# Side-chain recognition between a nanobody and BolA

The target is the transcriptional regulator BolA from Pseudomonadota.

Target sequence: MSDQHAAGAPADREGVIQQRLAVLTPLRSELIDDSARHAGHEGARGGGAHYRLLIVSPAFVGHSRVARHRMVHDALGDLMRSAIHALSIKALTPDEAASTSAVNS

Starting nanobody, numbered sequentially along the chain: EVQLVESGGGLVQPGGSLTLSCAASGFTFSINAMAWYRQAPGKKRELVAGIYSDGYTVYMDSVKGRFTISRDNAKNSVYLQMNSLRAEDTAVYYCAAGRTTSGRPTAYWGQGTLVTVSS

The two are predicted to dock like this:
Amino acid sequence: MSDQHAAGAPADREGVIQQRLAVLTPLRSELIDDSARHAGHEGARGGGAHYRLLIVSPAFVGHSRVARHRMVHDALGDLMRSAIHALSIKALTPDEAASTSAVNS
Amino acid sequence: EVQLVESGGGLVQPGGSLTLSCAASGFTFSINAMAWYRQAPGKKRELVAGIYSDGYTVYMDSVKGRFTISRDNAKNSVYLQMNSLRAEDTAVYYCAAGRTTSGRPTAYWGQGTLVTVSS
């Protein structure tokens, strides 16, 4: 009855991740937990979770895609080594997100 | 109502130092991330530094090694110590608060304080 495989409840992990991303003052931060789709594979043996992130932030203005990804990784810090097993990032400026919304209407 | 009030801006010579302050009210300061942004004339607003509720800090490359962000949760205040100032640091500096309650991020902004670095 050991709980040594628990890395924390998924909702607790998502909350902590969102708290870390708040330093980037995002207008949108949508986190999708894909861990259930990876259950039973080597990467899901009770370790961290798989996430996809859409983040819209004024902090990304003037930064390349590589730099934005680095900014997200820096904000998440030690969570990248513990709570997060894999992370896919889409990092947009407010203008980029607004242009995408206008095109999709 | 949420209020963020910046102070400490002014005119300073290159190589000089300034400390910016931001007093916050109208929300639970201790659980919010705080940040400083700046906007130079004719340029887009850019992130300068951020600080988490627990005191962990991040800096963008443009100011790393010269600026220090700090907070005092007892005073609901965040500070930006700016050293080795350069003409390129001339900008209006804005205090910002990030909020993640209810899964929807919300950002609050102050009115800004002007920093001019000029010989």
């Amino acid at each position: 009855m050991s709980d040594q495989h628990a890395a924390g409840a998924p909702a607790d992990r998502e909350g902590v991740i969102q708290q870390r991303l708040a330093v980037l003052t995002p207008l949108r931060s949508e986190l999708i937990d894909d861990s259930a789709r990876h259950a039973g594979h080597e990467g899901a043996r009770g370790g961290g979770a798989h996430y996809r992130l859409l983040i819209v932030s004024p902090a990304f203005v003037g930064h390349s895609r590589v730099a934005r990804h680095r900014m997200v990784h820096d904000a998440l810090g030690d969570l990248m080594r513990s709570a997060i097993h894999a992370l896919s990032i889409k990092a947009l400026t407010p203008d980029e997100a607004a242009s995408t919304s206008a095109v999709n209407s | 109502e949420v209020q963020l009030v910046e102070s400490g801006g002014g005119l300073v010579q290159p190589g000089g130092s300034l400390t910016l302050s931001c007093a916050a009210s109208g929300f639970t300061f201790s659980i919010n991330a705080m940040a400083w942004y700046r906007q130079a004339p004719g340029k887009k607003r850019e992130l300068v530094a951020g600080i988490y509720s627990d005191g962990y800090t991040v800096y963008m490359d443009s100011v790393k090694g010269r600026f220090t962000i700090s907070r005092d949760n007892a005073k609901n205040s965040v500070y930006l110590q700016m050293n080795s100032l350069r003409a390129e640091d001339t900008a209006v500096y804005y205090c910002a608060a990030g909020r993640t309650t209810s899964g929807r991020p919300t950002a609050y902004w102050g009115q800004g304080t002007l920093v001019t670095v000029s010989s």

All structures here are computed models, and the outcomes drawn from them are predictions rather than measurements.

## 1. G98L and T100V

In the binder's CDR3, G98 only grazes target A22 and T25, while T100 rests against target Q18. The G98L/T100V mutant is predicted to gain affinity and becomes the current lead.

L98 now meets target A22 and V23, and V100 spans target Q18, A22 and P26. The pose shifts, and some contacts elsewhere are lost. Added nonpolar coverage around A22 probably outweighs those losses, though neither edit can be credited alone.

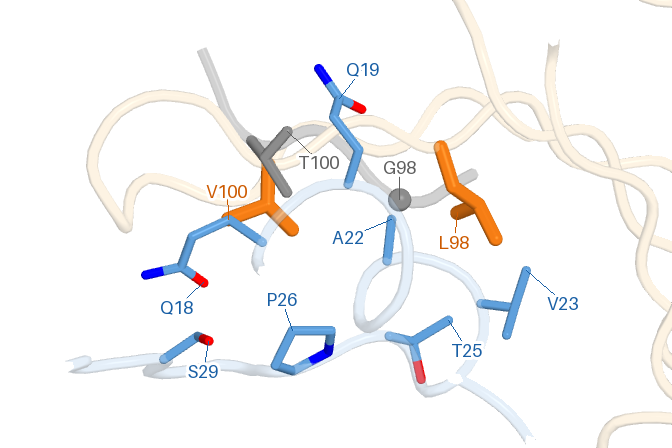
G98L and T100V near target Q18, A22, V23 and P26, with old side chains gray, new ones orange and target residues blue. Here and below, any dashes link polar atoms that lie close in one sampled model; the discussion ignores those that don't recur across predictions.

## 2. G50M, L98H, R99S and V100F

Binder G50 lightly touches target V23, and R99 skims target Q19 and A22. L98 and V100 cover the target patch around A22. Together, these edits seem to diminish predicted affinity, and the current lead stays.

The mutant cannot be placed reliably on BolA. Polar histidine may suit the nonpolar patch poorly, or methionine and phenylalanine may crowd it.

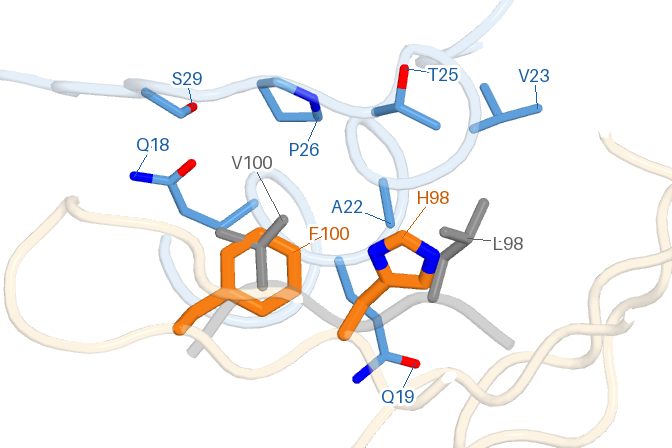
V100F and L98H near target Q18, A22, V23 and P26.

## 3. V58A

Binder V58, in CDR2, lies against target V23. With V58A, predicted affinity for the target worsens, so valine is retained.

No dependable binding geometry emerges. Alanine lacks valine's two methyl branches, and the simplest inference is that it falls short of V23, leaving that nonpolar side chain less well covered.

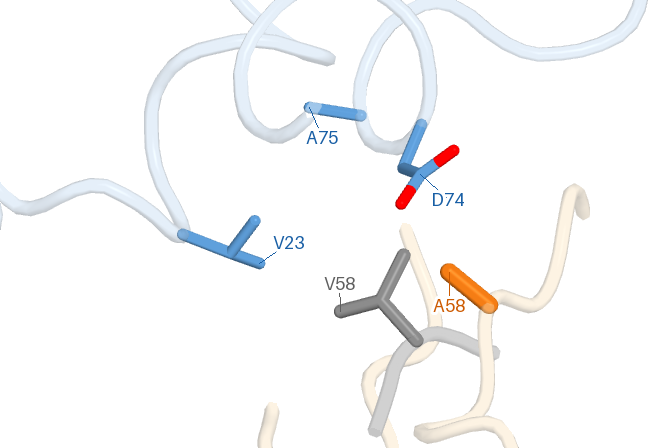
V58A beside target V23, D74 and A75.

## 4. Y52E, V100L, G103E and P105F

Binder Y52 lies across target Q19, R20 and V23 and hydrogen-bonds to the R20 backbone. V100 contacts target Q18, A22 and P26, G103 brushes target Q18 and S29, and P105 meets target P26. In this mutant, modelled recognition is far poorer than in the current lead, and the edits are dropped.

Its placement is uncertain. Exchanging the broad ring at 52 for a carboxylate is a plausible cause, but the other edits may contribute.

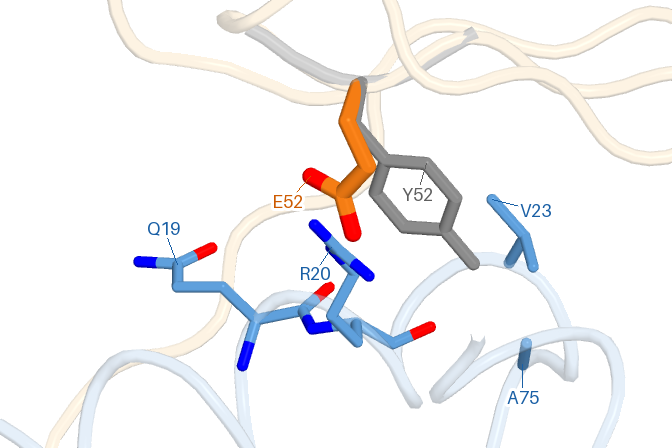
Y52E laid onto the earlier design's pose, near target Q19, R20, V23 and A75.

## 5. A33F and V100W

Binder A33 has no steady target contact in the current lead, while V100 sits against target Q18, A22 and P26. The A33F/V100W mutant is expected to lose much of its affinity and is set aside.

The complex has no trustworthy arrangement. Two large aromatic groups may need more room than exists between the binder's loops and the target helix.

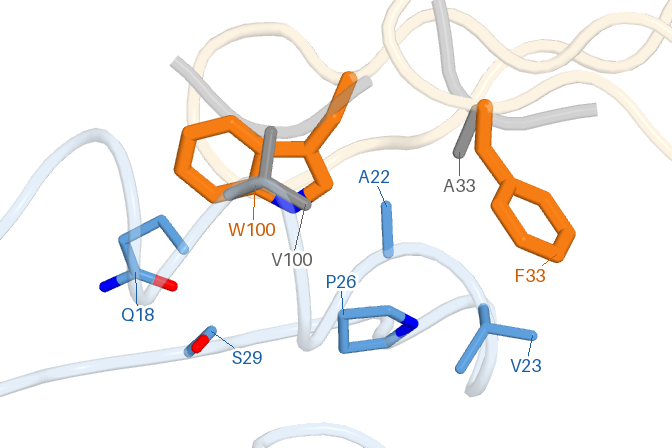
V100W and A33F near target Q18, A22, V23 and P26.

## 6. P105A

Binder P105, in CDR3, rests on target P26. P105A seems to enhance predicted affinity, and this mutant becomes the current lead.

A105 contacts target A22, T25 and P26 and forms a backbone-to-backbone hydrogen bond with P26. Binder G103 gains a similar bond with target S29, R104 reaches target L27, and Y56 reaches target D78, although Y37 loses its packing against target T25. Removing proline frees a backbone NH and relaxes the chain, which probably lets CDR3 align with the target's loop and adjoining strand.

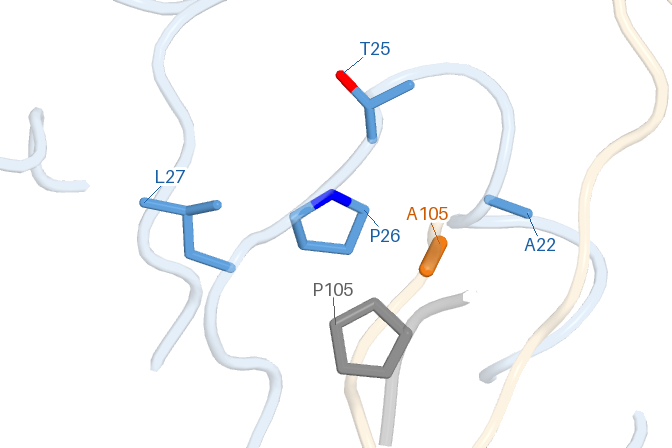
P105A beside target A22, T25, P26 and L27.

## 7. V100L and A107G

Binder V100 now contacts only target Q18, and A107 grazes target T25. With V100L and A107G, predicted affinity is roughly maintained, and the current lead stays.

L100 adds target A22 and P26, and its backbone hydrogen-bonds to target Q19. Other contacts are traded: binder L98 exchanges target V23 for T25, for example, and A105 loses target A22. The gains and losses may simply cancel.

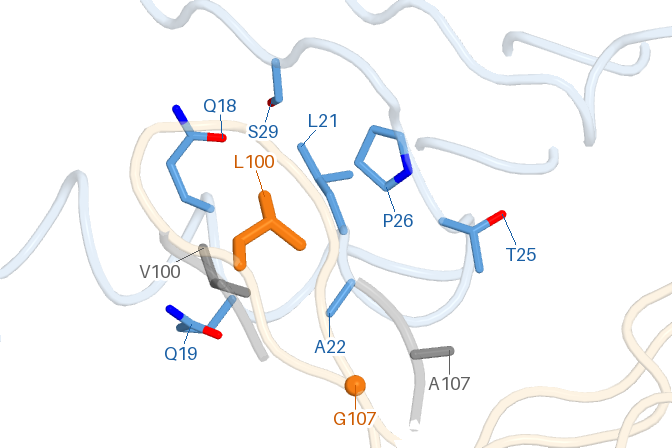
V100L and A107G near target Q18, Q19, A22, T25 and P26.

## 8. Y52D and Y56Q

Both binder tyrosines lie against target R20. Y52 also bonds to its backbone and touches target Q19 and V23, while Y56 touches target D78. In the Y52D/Y56Q mutant, computed recognition is far poorer than in the current lead, so both tyrosines remain.

No reliable complex is obtained. An acid near arginine might look attractive, yet both mutants with an acidic residue at 52 fare badly. This suggests that aromatic coverage matters more here, although neither isolates the position.

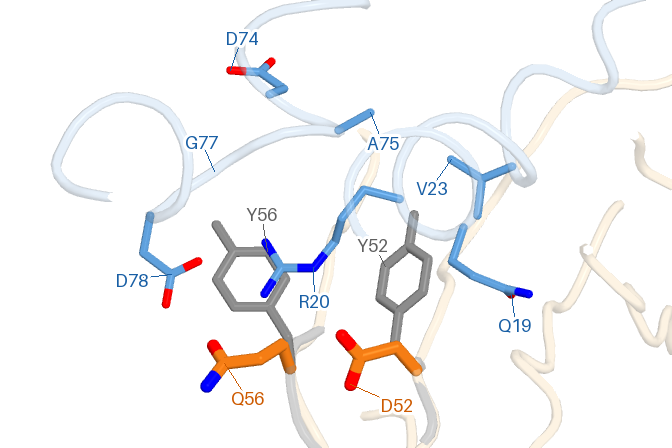
Y52D and Y56Q laid onto the earlier design's pose, near target Q19, R20, V23 and D78.

## 9. G50R

Binder G50, in CDR2, makes only glancing contact with target V23. The G50R mutant is predicted to lose affinity sharply and is discarded.

Its binding geometry is unresolved. A long, charged side chain probably finds neither room nor a polar partner beside V23. A residue with little contact can still matter for the space it leaves.

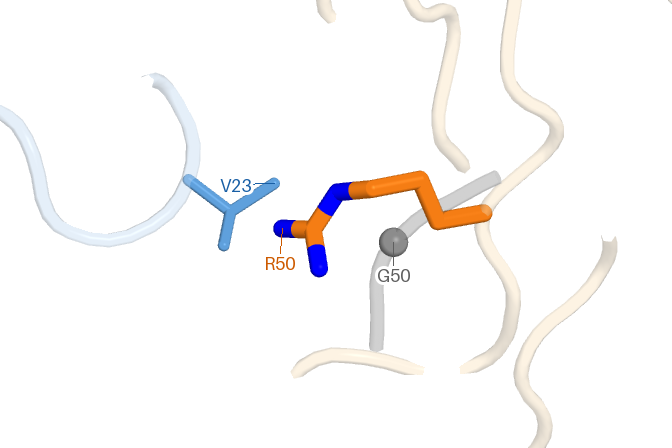
G50R beside target V23.

## 10. V100T

Binder V100 leans on target Q18. V100T, which restores the starting residue, seems to leave predicted affinity about intact, and the current lead keeps valine.

T100 makes the same contact. The two side chains have similar branched shapes, and a hydroxyl appears tolerable beside glutamine. This hints that L98 mattered more in the first mutant, though the loop has since changed.

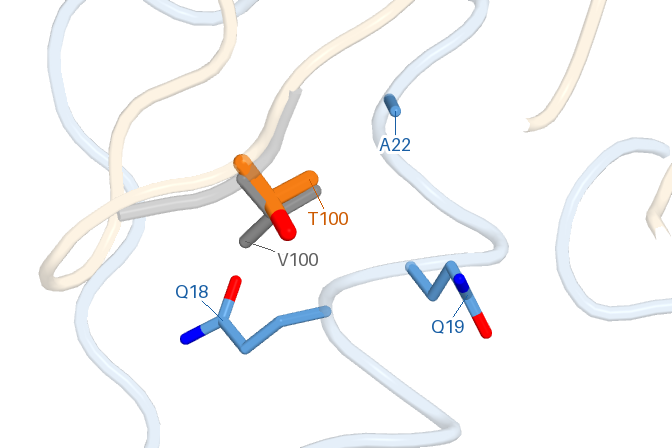
V100T near target Q18, Q19 and A22.

## 11. Y52F, T57K, V58A and V100L

Binder Y52 covers target Q19, R20 and V23 and bonds to the R20 backbone. T57 has no steady partner, V58 meets target V23, and V100 meets target Q18. With these edits, predicted affinity worsens, and none is kept.

F52 preserves the ring contacts but, lacking a hydroxyl, loses the hydrogen bond. A58 no longer reaches the target, K57 stays unengaged, and L100 retains target Q18. The losses at 52 and 58 are the likely causes, the latter agreeing with V58A alone.

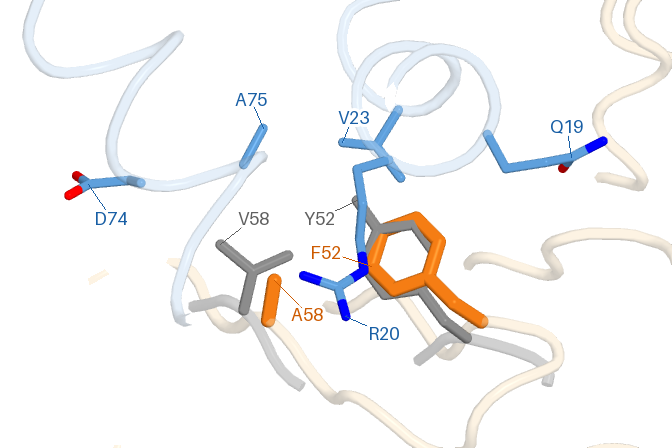
Y52F and V58A near target Q19, R20, V23 and A75.

## 12. N32Y, V58I, V100I and T106A

Binder N32 and T106 have no steady target contacts, while V58 touches target V23 and V100 touches target Q18. In this mutant, modelled recognition is improved over the current lead, which it replaces.

I58 bridges target V23 and A75. I100 spreads over target Q18, Q19, A22 and P26, and its backbone hydrogen-bonds to Q19. Binder Y32 and A106 remain unengaged, and A105 loses target A22. Isoleucine plausibly adds reach while preserving valine's branching, but no single edit is isolated.

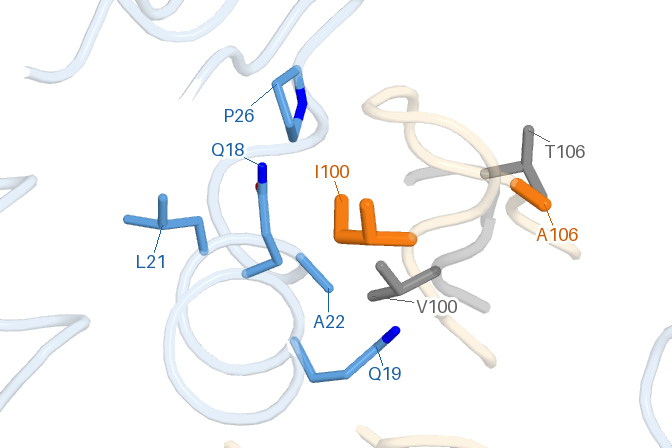
V100I and T106A near target Q18, Q19, A22 and P26.

## 13. R99S and R104M

In CDR3, binder R99 skims target Q19 and A22, and R104 lies against target L27. The R99S/R104M mutant is expected to lose affinity, so both arginines stay.

S99 keeps the same faint contacts, while M104 only brushes target P26 and L27. Binder I100 also loses target A22 and its hydrogen bond to target Q19. One or both arginines may therefore help hold the loop in position.

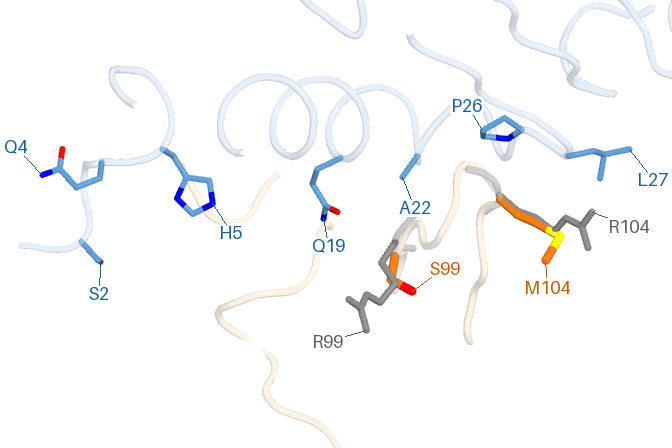
R104M and R99S with target Q19, A22, P26 and L27.

## 14. A35E

Binder A35, in CDR1, sits just within reach of target V23. With A35E, predicted affinity worsens greatly, and the edit is rejected.

The mutant has no well-defined position on the target. As with G50R, a larger, charged residue is introduced beside V23. Since opposite charges fare alike, crowding or the cost of burying a charge is the likely explanation.

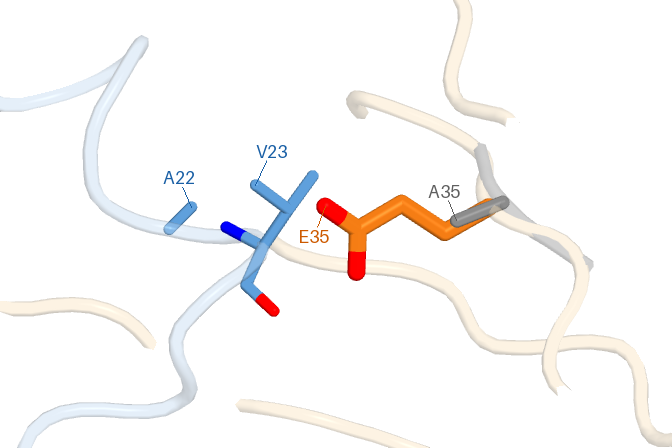
A35E laid onto the earlier design's pose, beside target A22 and V23.

## 15. Y32A, S53T, I58R and A105L

Binder Y32 and S53 lack steady partners. I58 touches target V23 and A75, while A105 touches target T25 and P26 and bonds to the P26 backbone. In this mutant, computed recognition is poorer than in the current lead, which stands.

The pose shifts. T53 hydrogen-bonds to target Q19 and R58 to the target D74 backbone, while A32 stays unengaged. However, position 58 gives up its nonpolar contacts, and L105 and I100 lose their backbone hydrogen bonds. The new polar contacts apparently do not repay these losses.

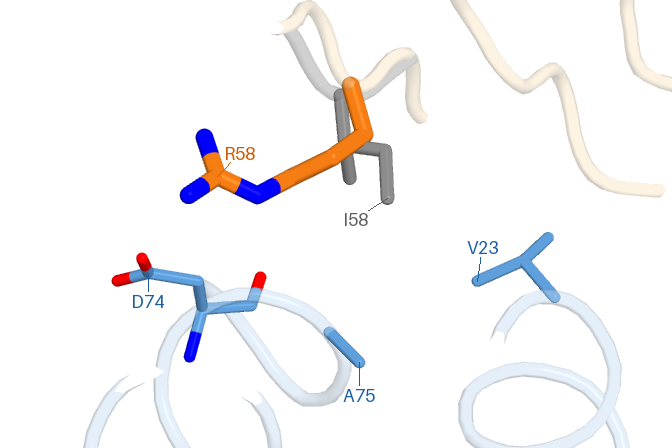
I58R near target V23, D74 and A75.

## 16. T101V and A107G

Neither T101 nor A107, both in the binder's CDR3, steadily contacts the target in the current lead. The T101V/A107G mutant is predicted to gain affinity, and both edits are carried forward.

V101 and G107 make no steady contacts either, so the contacts do not explain the gain. An effect on loop shape is possible.

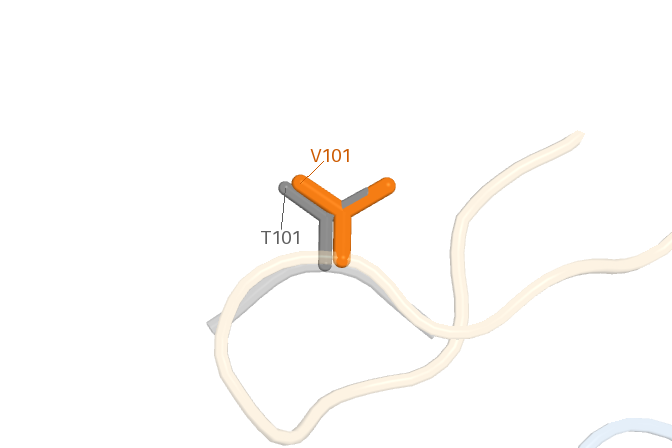
T101V, with no target residue close enough to be drawn.

## What BolA wants from a binder

The last mutant is the best overall, with predicted binding far better than at the start. It carries N32Y, V58I, G98L, T100I, T101V, P105A, T106A and A107G.

Final sequence: EVQLVESGGGLVQPGGSLTLSCAASGFTFSIYAMAWYRQAPGKKRELVAGIYSDGYTIYMDSVKGRFTISRDNAKNSVYLQMNSLRAEDTAVYYCAALRIVSGRAAGYWGQGTLVTVSS

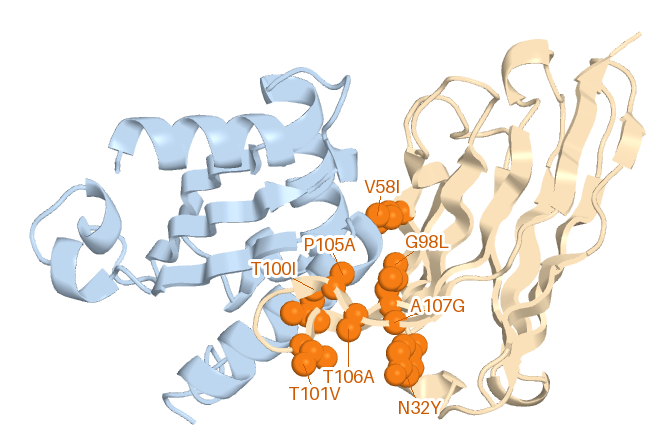
The whole final complex, with the target pale blue, the binder pale orange and side chains that differ from the start as orange spheres.

The predictions favor medium-sized aliphatic side chains around target A22 and V23, supplied by binder L98, I58 and I100, with some latitude at 100. They also favor tyrosines at binder 52 and 56, which cover target R20 and hydrogen-bond to the target backbone. In the final model, binder D54 and D61 form salt bridges with target R20 and R70, and Y37 bonds to target T25, though these positions are untested.

Along target P26 to S29, the predictions favor backbone pairing, with a small alanine at binder 105 and the arginines at 99 and 104 retained. They disfavor large, charged residues at binder 35 and 50, and shortening 58 to alanine. On the weaker evidence of combined edits, they also disfavor acids at 52, arginine at 58 and bulky aromatics at 100.